Engineer: The target is a bacterial mitomycin resistance protein: MPVAKPESRRLQDLVSVGPAIEAAFHELGIFEVKALIGQDADRLFKRLCQQRRERIDICCRDVFAAAIAQAEDPELPEEARQWWWWSRRRKANQA

The starting antibody Fv, numbered sequentially along each chain, is: VH: EVQLVESGGGLVQPGGSLRLSCAASEITSNYYEWRWVRQAPGKGLEWVSDINHRGKAVYADSVKGRFSISRDNSKNTMYLQMSDLRAEDTAVYYCARELIEAGELNYVWGQGTTVTVSS VL: DIQMTQSPASLSASVGDRVTISCQASQDVGEDLNWYQHKPGRAPKLLIFDSNQLATGVPSRFSGSGSGTHFTLTISSLQPEDIATYYCLQEDIKTNTFGGGTKVEIK

Predicted structure:
Amino acid sequence: MPVAKPESRRLQDLVSVGPAIEAAFHELGIFEVKALIGQDADRLFKRLCQQRRERIDICCRDVFAAAIAQAEDPELPEEARQWWWWSRRRKANQA
Amino acid sequence: EVQLVESGGGLVQPGGSLRLSCAASEITSNYYEWRWVRQAPGKGLEWVSDINHRGKAVYADSVKGRFSISRDNSKNTMYLQMSDLRAEDTAVYYCARELIEAGELNYVWGQGTTVTVSS
Amino acid sequence: DIQMTQSPASLSASVGDRVTISCQASQDVGEDLNWYQHKPGRAPKLLIFDSNQLATGVPSRFSGSGSGTHFTLTISSLQPEDIATYYCLQEDIKTNTFGGGTKVEIK
């Protein structure tokens, strides 16, 4: 009988999430960790580019992926909390 | 519930100028984008201009150099300054406001204001 | 500006019919395409965003699909209140473009 714990983490408590990424989440209307659950990294990244009307480094998408994964799994392995782990997965899928 | 109210429409002669305003009933965030869309009589919708939360403005080719969009966040109001008006600018002008809430796109539209360009 | 070609320009169908509307972009736009419903005398209403995401409060009979240059809006079972003109809207970093519209009528 698992009991769901209240979310206690702030956005910047997530690995790979600094002030710039928190600001990006705020622009996307995401202000707390649980709002990342069920989000899609590619869609959020696309929306941010559209909303800012500028090209943004694709690594931002990889940080979003890392953040979403951490929100969805508090026990996420350390390697998958790193944005470059998601960068490598993205590049492997492109090959 | 946020409501948008356009104003400033009217009858104007070719070559004339007009300023449209769009006021929102309440402020919910600074991260919204404003949009003007128009519909000429018997025609479909045509995008006119957007201004984003950082103040970056973009325009349809048909209005570039003649129209200028701006926003005043302290008044929660957007403006469209129209110059060198032509008969083909005759339309109902709708304002819209786009907001992202929890990653989801949310739109609010006004009811429109009519601009008629005629001799 | 990107050109958006919408088809058909109009259609008539019976209540309960499946209706499909197409939109073609002049260049690859990824999934950056929205669908709007517009009834005379009313503001446009967002139905679908990002190609296939249903907007809040929109009935589940509406769905969208596609990516790149070809997109569709589907109404799985047409209802009398679905009489409207439907528009696709392509959004880009620099510009946005509506399709020409599809007027949907009941036979």
């Amino acid at each position: 009988m698992p009991v769901a714990k209240p979310e206690s983490r702030r956005l910047q408590d997530l690995v790979s999430v600094g002030p710039a990424i928190e600001a990006a989440f705020h622009e996307l209307g995401i202000f707390e960790v649980k709002a990342l659950i069920g989000q899609d990294a590619d869609r959020l990244f696309k929306r941010l580019c559209q909303q800012r009307r500028e090209r943004i480094d694709i690594c931002c998408r990889d940080v979003f992926a890392a953040a979403i994964a951490q929100a969805e799994d508090p026990e996420l392995p350390e390697e998958a909390r790193q944005w470059w782990w998601w960068s490598r997965r993205r590049k492997a899928n492109q090959a | 519930e946020v409501q948008l109210v356009e104003s400033g429409g009217g009858l104007v002669q070719p070559g004339g100028s007009l300023r449209l305003s769009c006021a929102a009933s309440e402020i919910t965030s600074n991260y919204y984008e404003w949009r003007w869309v128009r519909q000429a009589p018997g025609k479909g919708l045509e995008w006119v201009s957007d201004i984003n939360h950082r103040g970056k403005a973009v325009y349809a080719d048909s209005v570039k150099g003649r129209f200028s969009i701006s926003r005043d966040n302290s008044k929660n109001t957007m403006y469209l300054q129209m110059s060198d008006l032509r008969a083909e600018d005759t339309a109902v002008y709708y304002c819209a406001r786009e907001l992202i809430e929890a990653g989801e796109l949310n739109y609010v539209w006004g009811q429109g204001t009519t601009v008629t360009v005629s001799s | 500006d990107i050109q958006m070609t919408q088809s058909p320009a109009s259609l008539s169908a019976s209540v309960g019919d499946r209706v499909t509307i197409s939109c073609q972009a002049s260049q690859d736009v990824g999934e950056d395409l929205n669908w709007y419903q517009h009834k005379p005398g009313r503001a446009p209403k967002l139905l679908i965003f990002d190609s296939n995401q249903l907007a809040t409060g929109v009935p589940s009979r509406f769905s969208g699909s596609g990516s790149g240059t070809h997109f569709t809006l589907t109404i799985s079972s047409l209802q009398p209140e679905d009489i409207a003109t439907y528009y696709c809207l392509q959004e880009d970093i620099k510009t946005n473009t509506f399709g020409g519209g599809t007027k949907v009528e009941i036979k």

What is the site like?

Analyst: It is largely basic, with R43, K46 and R47 on a helix and R53 in the following loop, alongside H26, E27, L28 and Q51. Nothing here comes from an assay; structures and binding effects alike are model predictions.

Engineer: Is the light-chain E31D variant expected to bind worse?

Analyst: No, about equally in the prediction. A backbone hydrogen bond to target K46 gives way to a salt bridge with it, apparently an even trade. E31 stays.

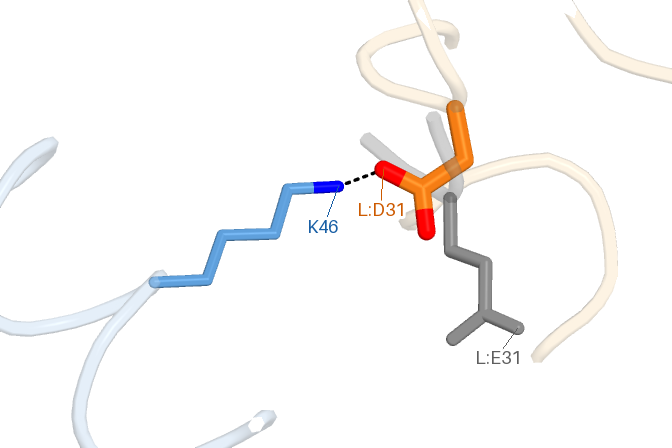
Light-chain E31D beside target K46, with the old side chain gray, the new one orange and target residues blue. The close-ups each come from a single predicted structure, whose polar contacts are dashed; the text counts only contacts that most of the models share.

Engineer: Is heavy-chain G103Y+L105F likely to hurt the interaction?

Analyst: Yes, it's predicted to hurt badly, so both are dropped. In CDR-H3, G103 uses its backbone to hydrogen-bond with target L28 and R43, while L105 grazes R47. The variant has no reliable pose. Added bulk may crowd the loop, but this pair cannot assign blame.

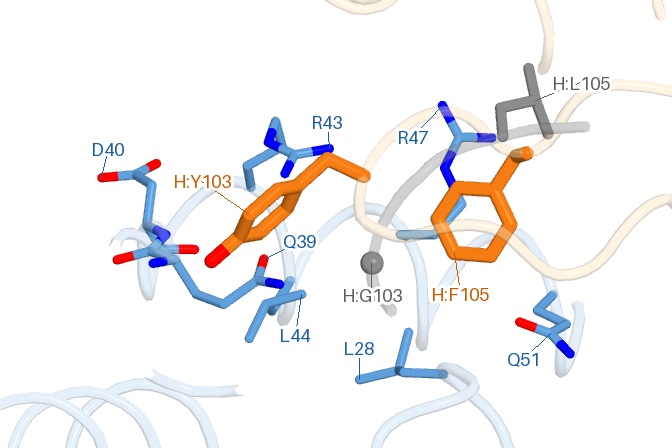
Heavy-chain G103Y+L105F overlaid on the earlier pose, near target L28, R43 and R47.

Engineer: Is heavy-chain Y31H+D50W a neutral change?

Analyst: No, it's predicted to be detrimental, and we discard it. H31 still rests against target H26 and E27. W50 touches target R53 but cannot form the aspartate's salt bridge, and nearby contacts slip too. Losing that charge pair is a plausible cause, though neither edit is isolated.

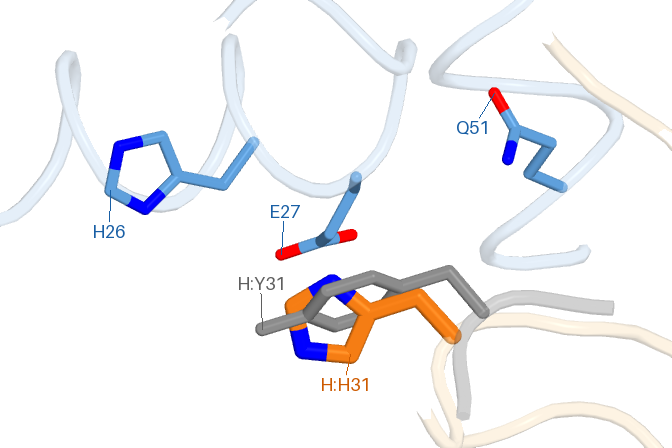
Heavy-chain Y31H with target H26, E27 and Q51.

Engineer: Give me a call on light-chain E91R: keep, cut or indifferent?

Analyst: Indifferent; predicted binding is flat, so E91 remains. This CDR-L3 glutamate has no steady contact at this stage. Arginine reaches target Q50, but brings positive charge near target R53, and light-chain D50 loses its bridge to target K46. These effects may cancel.

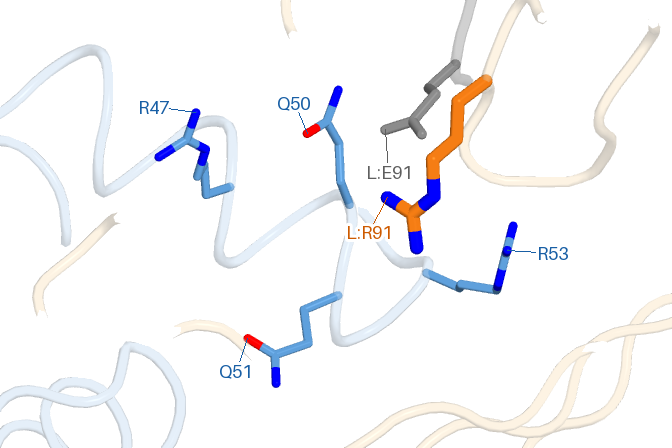
Light-chain E91R near target Q50 and R53.

Engineer: Does heavy-chain R35Y improve, impair or maintain binding?

Analyst: It's expected to maintain it, and isn't adopted. Tyrosine removes a positive charge close to target R53, but makes no lasting contact, and heavy-chain E33 loses its bridge to that arginine. Relieving repulsion evidently doesn't guarantee a gain.

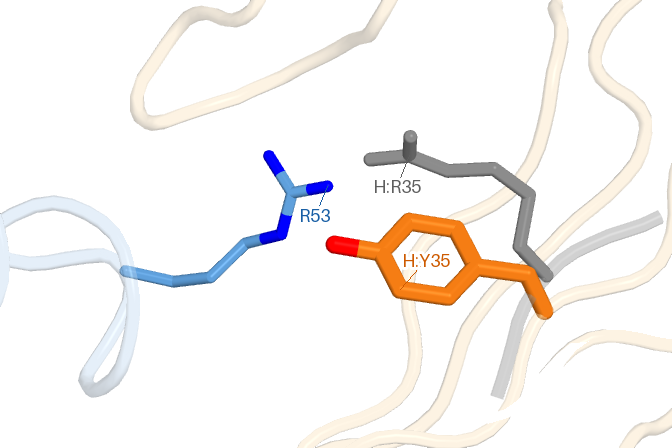
Heavy-chain R35Y beside target R53.

Engineer: Is heavy-chain Y31F worth synthesizing for tighter binding?

Analyst: Probably not; predicted binding is unchanged, so Y31 stays. Both rings lie against target H26 and E27, suggesting that the hydroxyl contributes little.

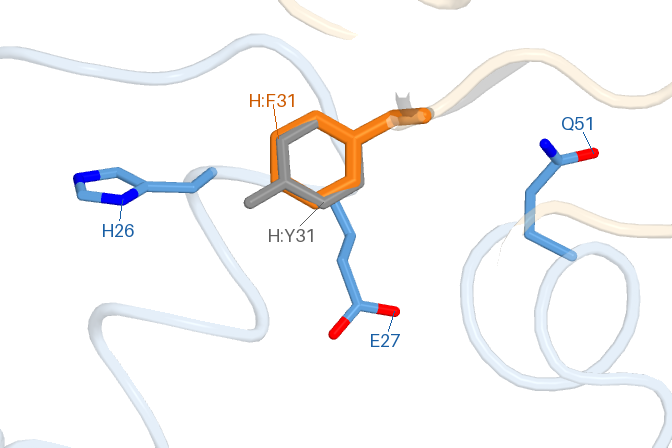
Heavy-chain Y31F against target H26 and E27.

Engineer: Is the heavy-chain E33I variant expected to bind worse?

Analyst: No, it's predicted to bind better, and becomes the working design. This CDR-H1 position trades a salt bridge with target R53 for packing against target Q51, while light-chain N96 picks up a hydrogen bond to R53. Burying an acid is costly, so a nonpolar side chain may fit better while other residues satisfy the arginine.

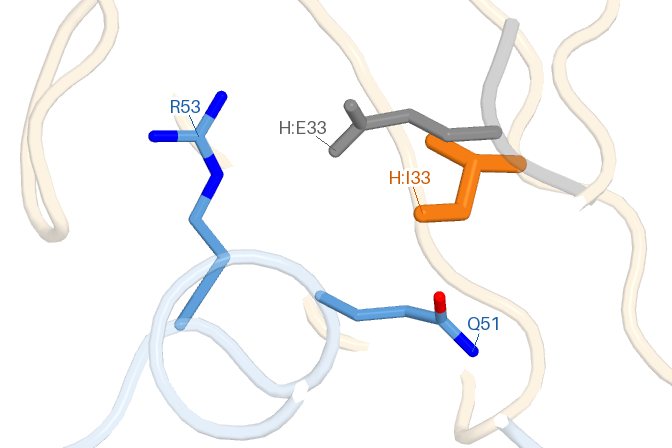
Heavy-chain E33I with target Q51 and R53.

Engineer: Would heavy-chain G103L hurt the interaction?

Analyst: No, the modelled interaction stays about the same, and we retain glycine. Leucine gains packing on target Q39, but the backbone bond to target L28 goes, as does the one between heavy-chain A102 and target G29. The new packing may just cover the loss.

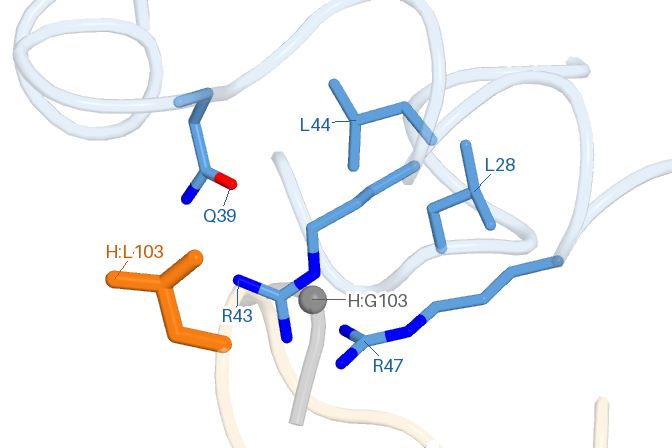
Heavy-chain G103L near target L28 and Q39.

Engineer: Is heavy-chain H53Y neutral for binding?

Analyst: No, it's predicted to be beneficial, and joins the working design. In CDR-H2, histidine packs and hydrogen-bonds with target E27. Tyrosine does both with E27 and Q51. Its longer reach seems to outweigh the loss of light-chain D32's contacts with target K46.

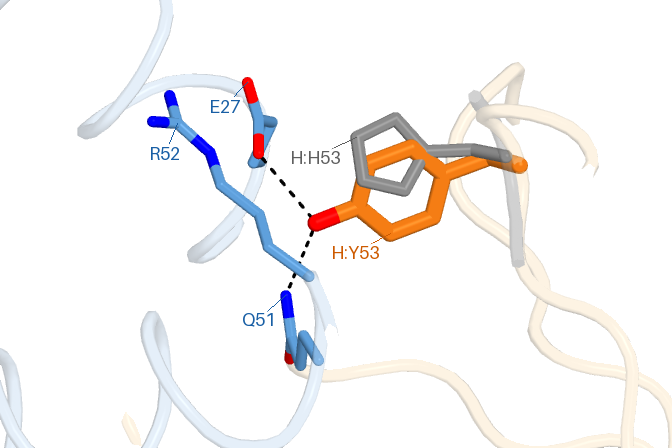
Heavy-chain H53Y with target E27, Q51 and R52.

Engineer: Keep, cut or indifferent on heavy-chain Y31D + light-chain N52D?

Analyst: Cut; predicted binding worsens sharply. Y31 now covers target H26, E27 and F31, while light-chain N52 only brushes target R43. No trustworthy pose emerges for the variant. Replacing a ring with an acid beside E27 could be costly, but the edits aren't separated.

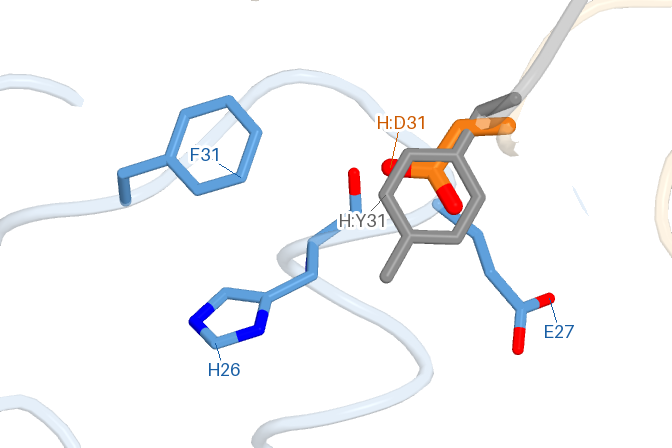
Heavy-chain Y31D near target H26, E27 and F31.

Engineer: What's your estimate for heavy-chain V58F?

Analyst: It's expected to impair binding, so valine stays. Either side chain leans on target R53, but with phenylalanine, heavy-chain K56 stops packing there. The ring may displace a useful neighbour.

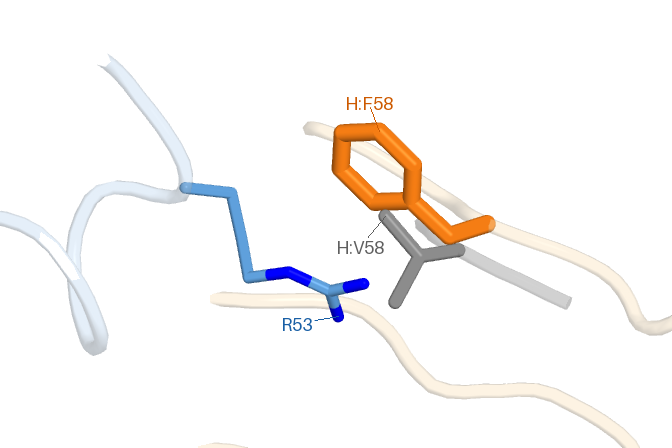
Heavy-chain V58F against target R53.

Engineer: Is heavy-chain Y31G worth making?

Analyst: No, it's predicted to bind worse, so Y31 stays. Glycine gains a backbone bond to target E27 but gives up the ring's packing on H26, E27 and F31, and heavy-chain Y53 loses its hydrogen bond to target Q51. Since phenylalanine is tolerated, the ring seems to be what matters.

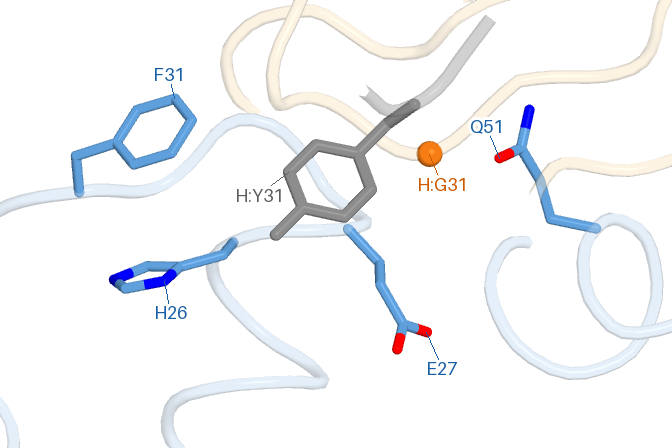
Heavy-chain Y31G with target H26, E27, F31 and Q51.

Engineer: Is the heavy-chain I100D+A102S variant expected to bind worse?

Analyst: Yes, far worse by prediction, so both go. I100 nestles against target L28 and R47, and A102's backbone bonds to target L28, G29 and Q39. The variant's pose is too uncertain to read. Burying aspartate against leucine may be unfavourable, though serine could contribute.

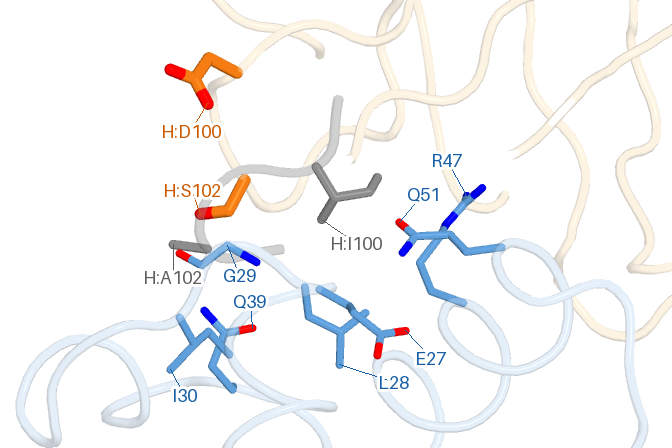
Heavy-chain I100D+A102S overlaid on the earlier pose, near target L28, G29, Q39 and R47.

Engineer: Is heavy-chain I100V + light-chain N96D likely to hurt?

Analyst: No, it's actually predicted to help, and both enter the working design. Valine keeps the packing on target L28 and R47 and adds Q51, while heavy-chain L105 settles against R47. Aspartate turns asparagine's hydrogen bond with target R53 into a salt bridge. Closer fit, charge pairing or both could be responsible.

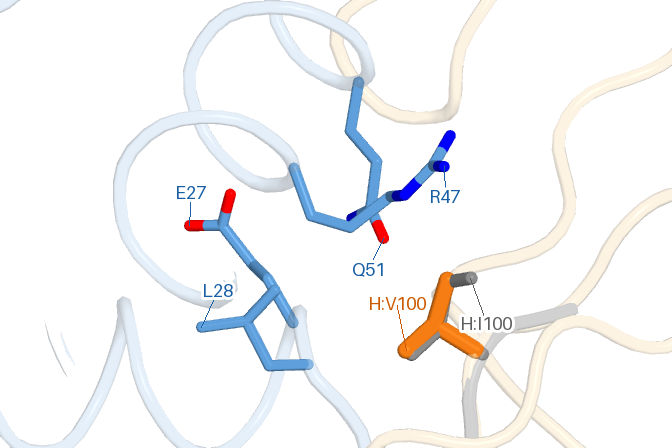
Heavy-chain I100V with target L28, R47 and Q51.

Engineer: Is heavy-chain G103Y neutral on its own?

Analyst: No, it's predicted to be severely detrimental, and is rejected. Glycine here only skims target L28 and Q39. Tyrosine makes little contact either, while heavy-chain A102 loses its backbone bonds to target L28 and G29, and light-chain E91 loses a bridge it has formed with target R47. Leucine's earlier tolerance suggests the trouble is the large, rigid ring.

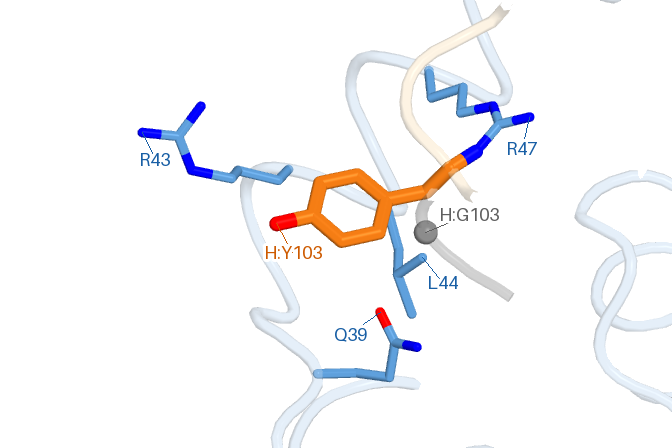
Heavy-chain G103Y near target Q39 and R47.

Engineer: Your call on heavy-chain K56Q+V100I?

Analyst: Cut; predicted binding worsens. Lysine packs on target R53 and hydrogen-bonds to its backbone, whereas glutamine merely grazes target R52. Restoring isoleucine loses the contact with target Q51. Either change could explain the decline.

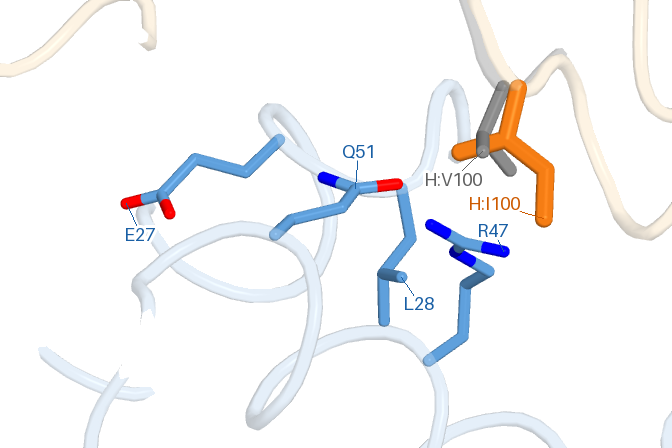
Heavy-chain V100I with target L28, R47 and Q51.

Engineer: Does heavy-chain R54K improve, impair or maintain binding?

Analyst: It's expected to maintain it, and arginine stays. Lysine still lies along target R52 but loses the salt bridges to target E27 and E54. The contacts don't explain why that costs so little.

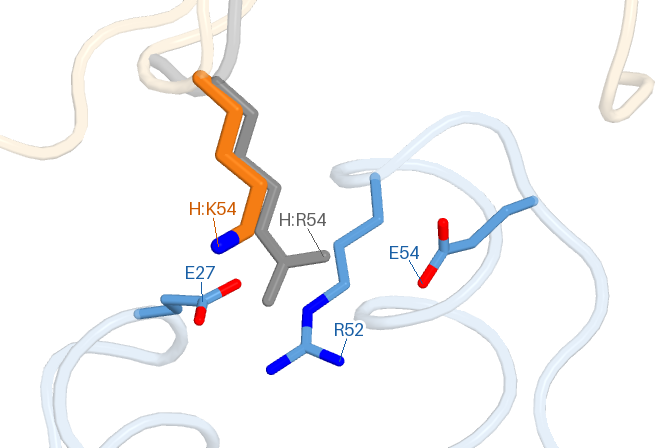
Heavy-chain R54K with target E27, R52 and E54.

Engineer: Is light-chain I93K worth synthesizing?

Analyst: No, its predicted binding is weaker, so I93 stays. Isoleucine packs against target R53 and E54, whereas lysine shifts to R55. That loses nonpolar packing and adds positive charge among arginines, either of which may hurt.

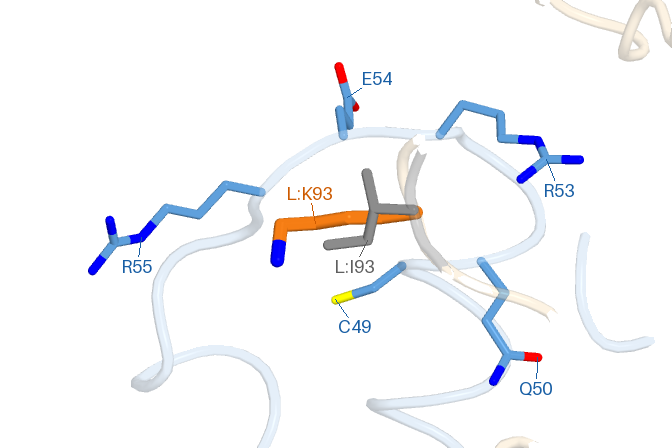
Light-chain I93K near target R53, E54 and R55.

Engineer: Which design comes out best overall?

Analyst: Heavy-chain E33I+H53Y+I100V with light-chain N96D, predicted to bind far better than the start, with a confidently modelled interface: VH: EVQLVESGGGLVQPGGSLRLSCAASEITSNYYIWRWVRQAPGKGLEWVSDINYRGKAVYADSVKGRFSISRDNSKNTMYLQMSDLRAEDTAVYYCARELVEAGELNYVWGQGTTVTVSS VL: DIQMTQSPASLSASVGDRVTISCQASQDVGEDLNWYQHKPGRAPKLLIFDSNQLATGVPSRFSGSGSGTHFTLTISSLQPEDIATYYCLQEDIKTDTFGGGTKVEIK

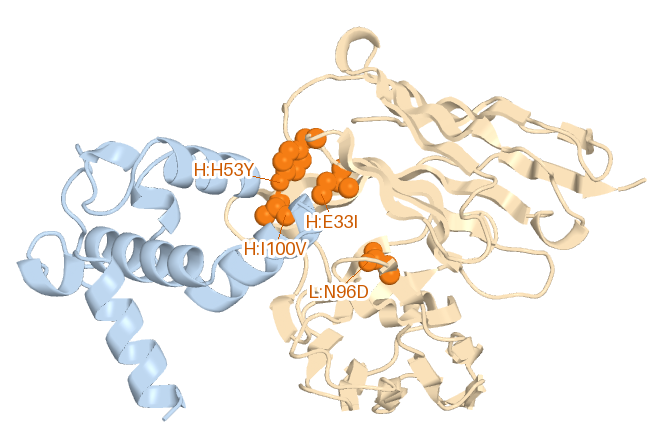
The final complex, with the target pale blue, the binder pale orange and side chains that differ from the start as orange spheres.

Engineer: So what does this target want from a binder?

Analyst: The predictions favor packing around target H26, E27, L28 and Q51. On the heavy chain, that means an aromatic ring at 31, isoleucine at 33, tyrosine at 53 and a compact nonpolar residue at 100, with A102's backbone free to meet target L28 and G29.

They also favor acids facing the basic residues: heavy-chain D50 and light-chain D96 at target R53, and light-chain E31, D50 and E91 along target R43, K46 and R47. Most of these aren't tested individually, and not every salt bridge matters. Heavy-chain K56 and V58 and light-chain I93 supply packing around target R53.

The predictions argue against removing the ring at heavy-chain 31, putting tyrosine at heavy-chain 103 or phenylalanine at heavy-chain 58, and placing lysine at light-chain 93. Acids at heavy-chain 31 or 100 also look risky, though that evidence comes only from paired edits.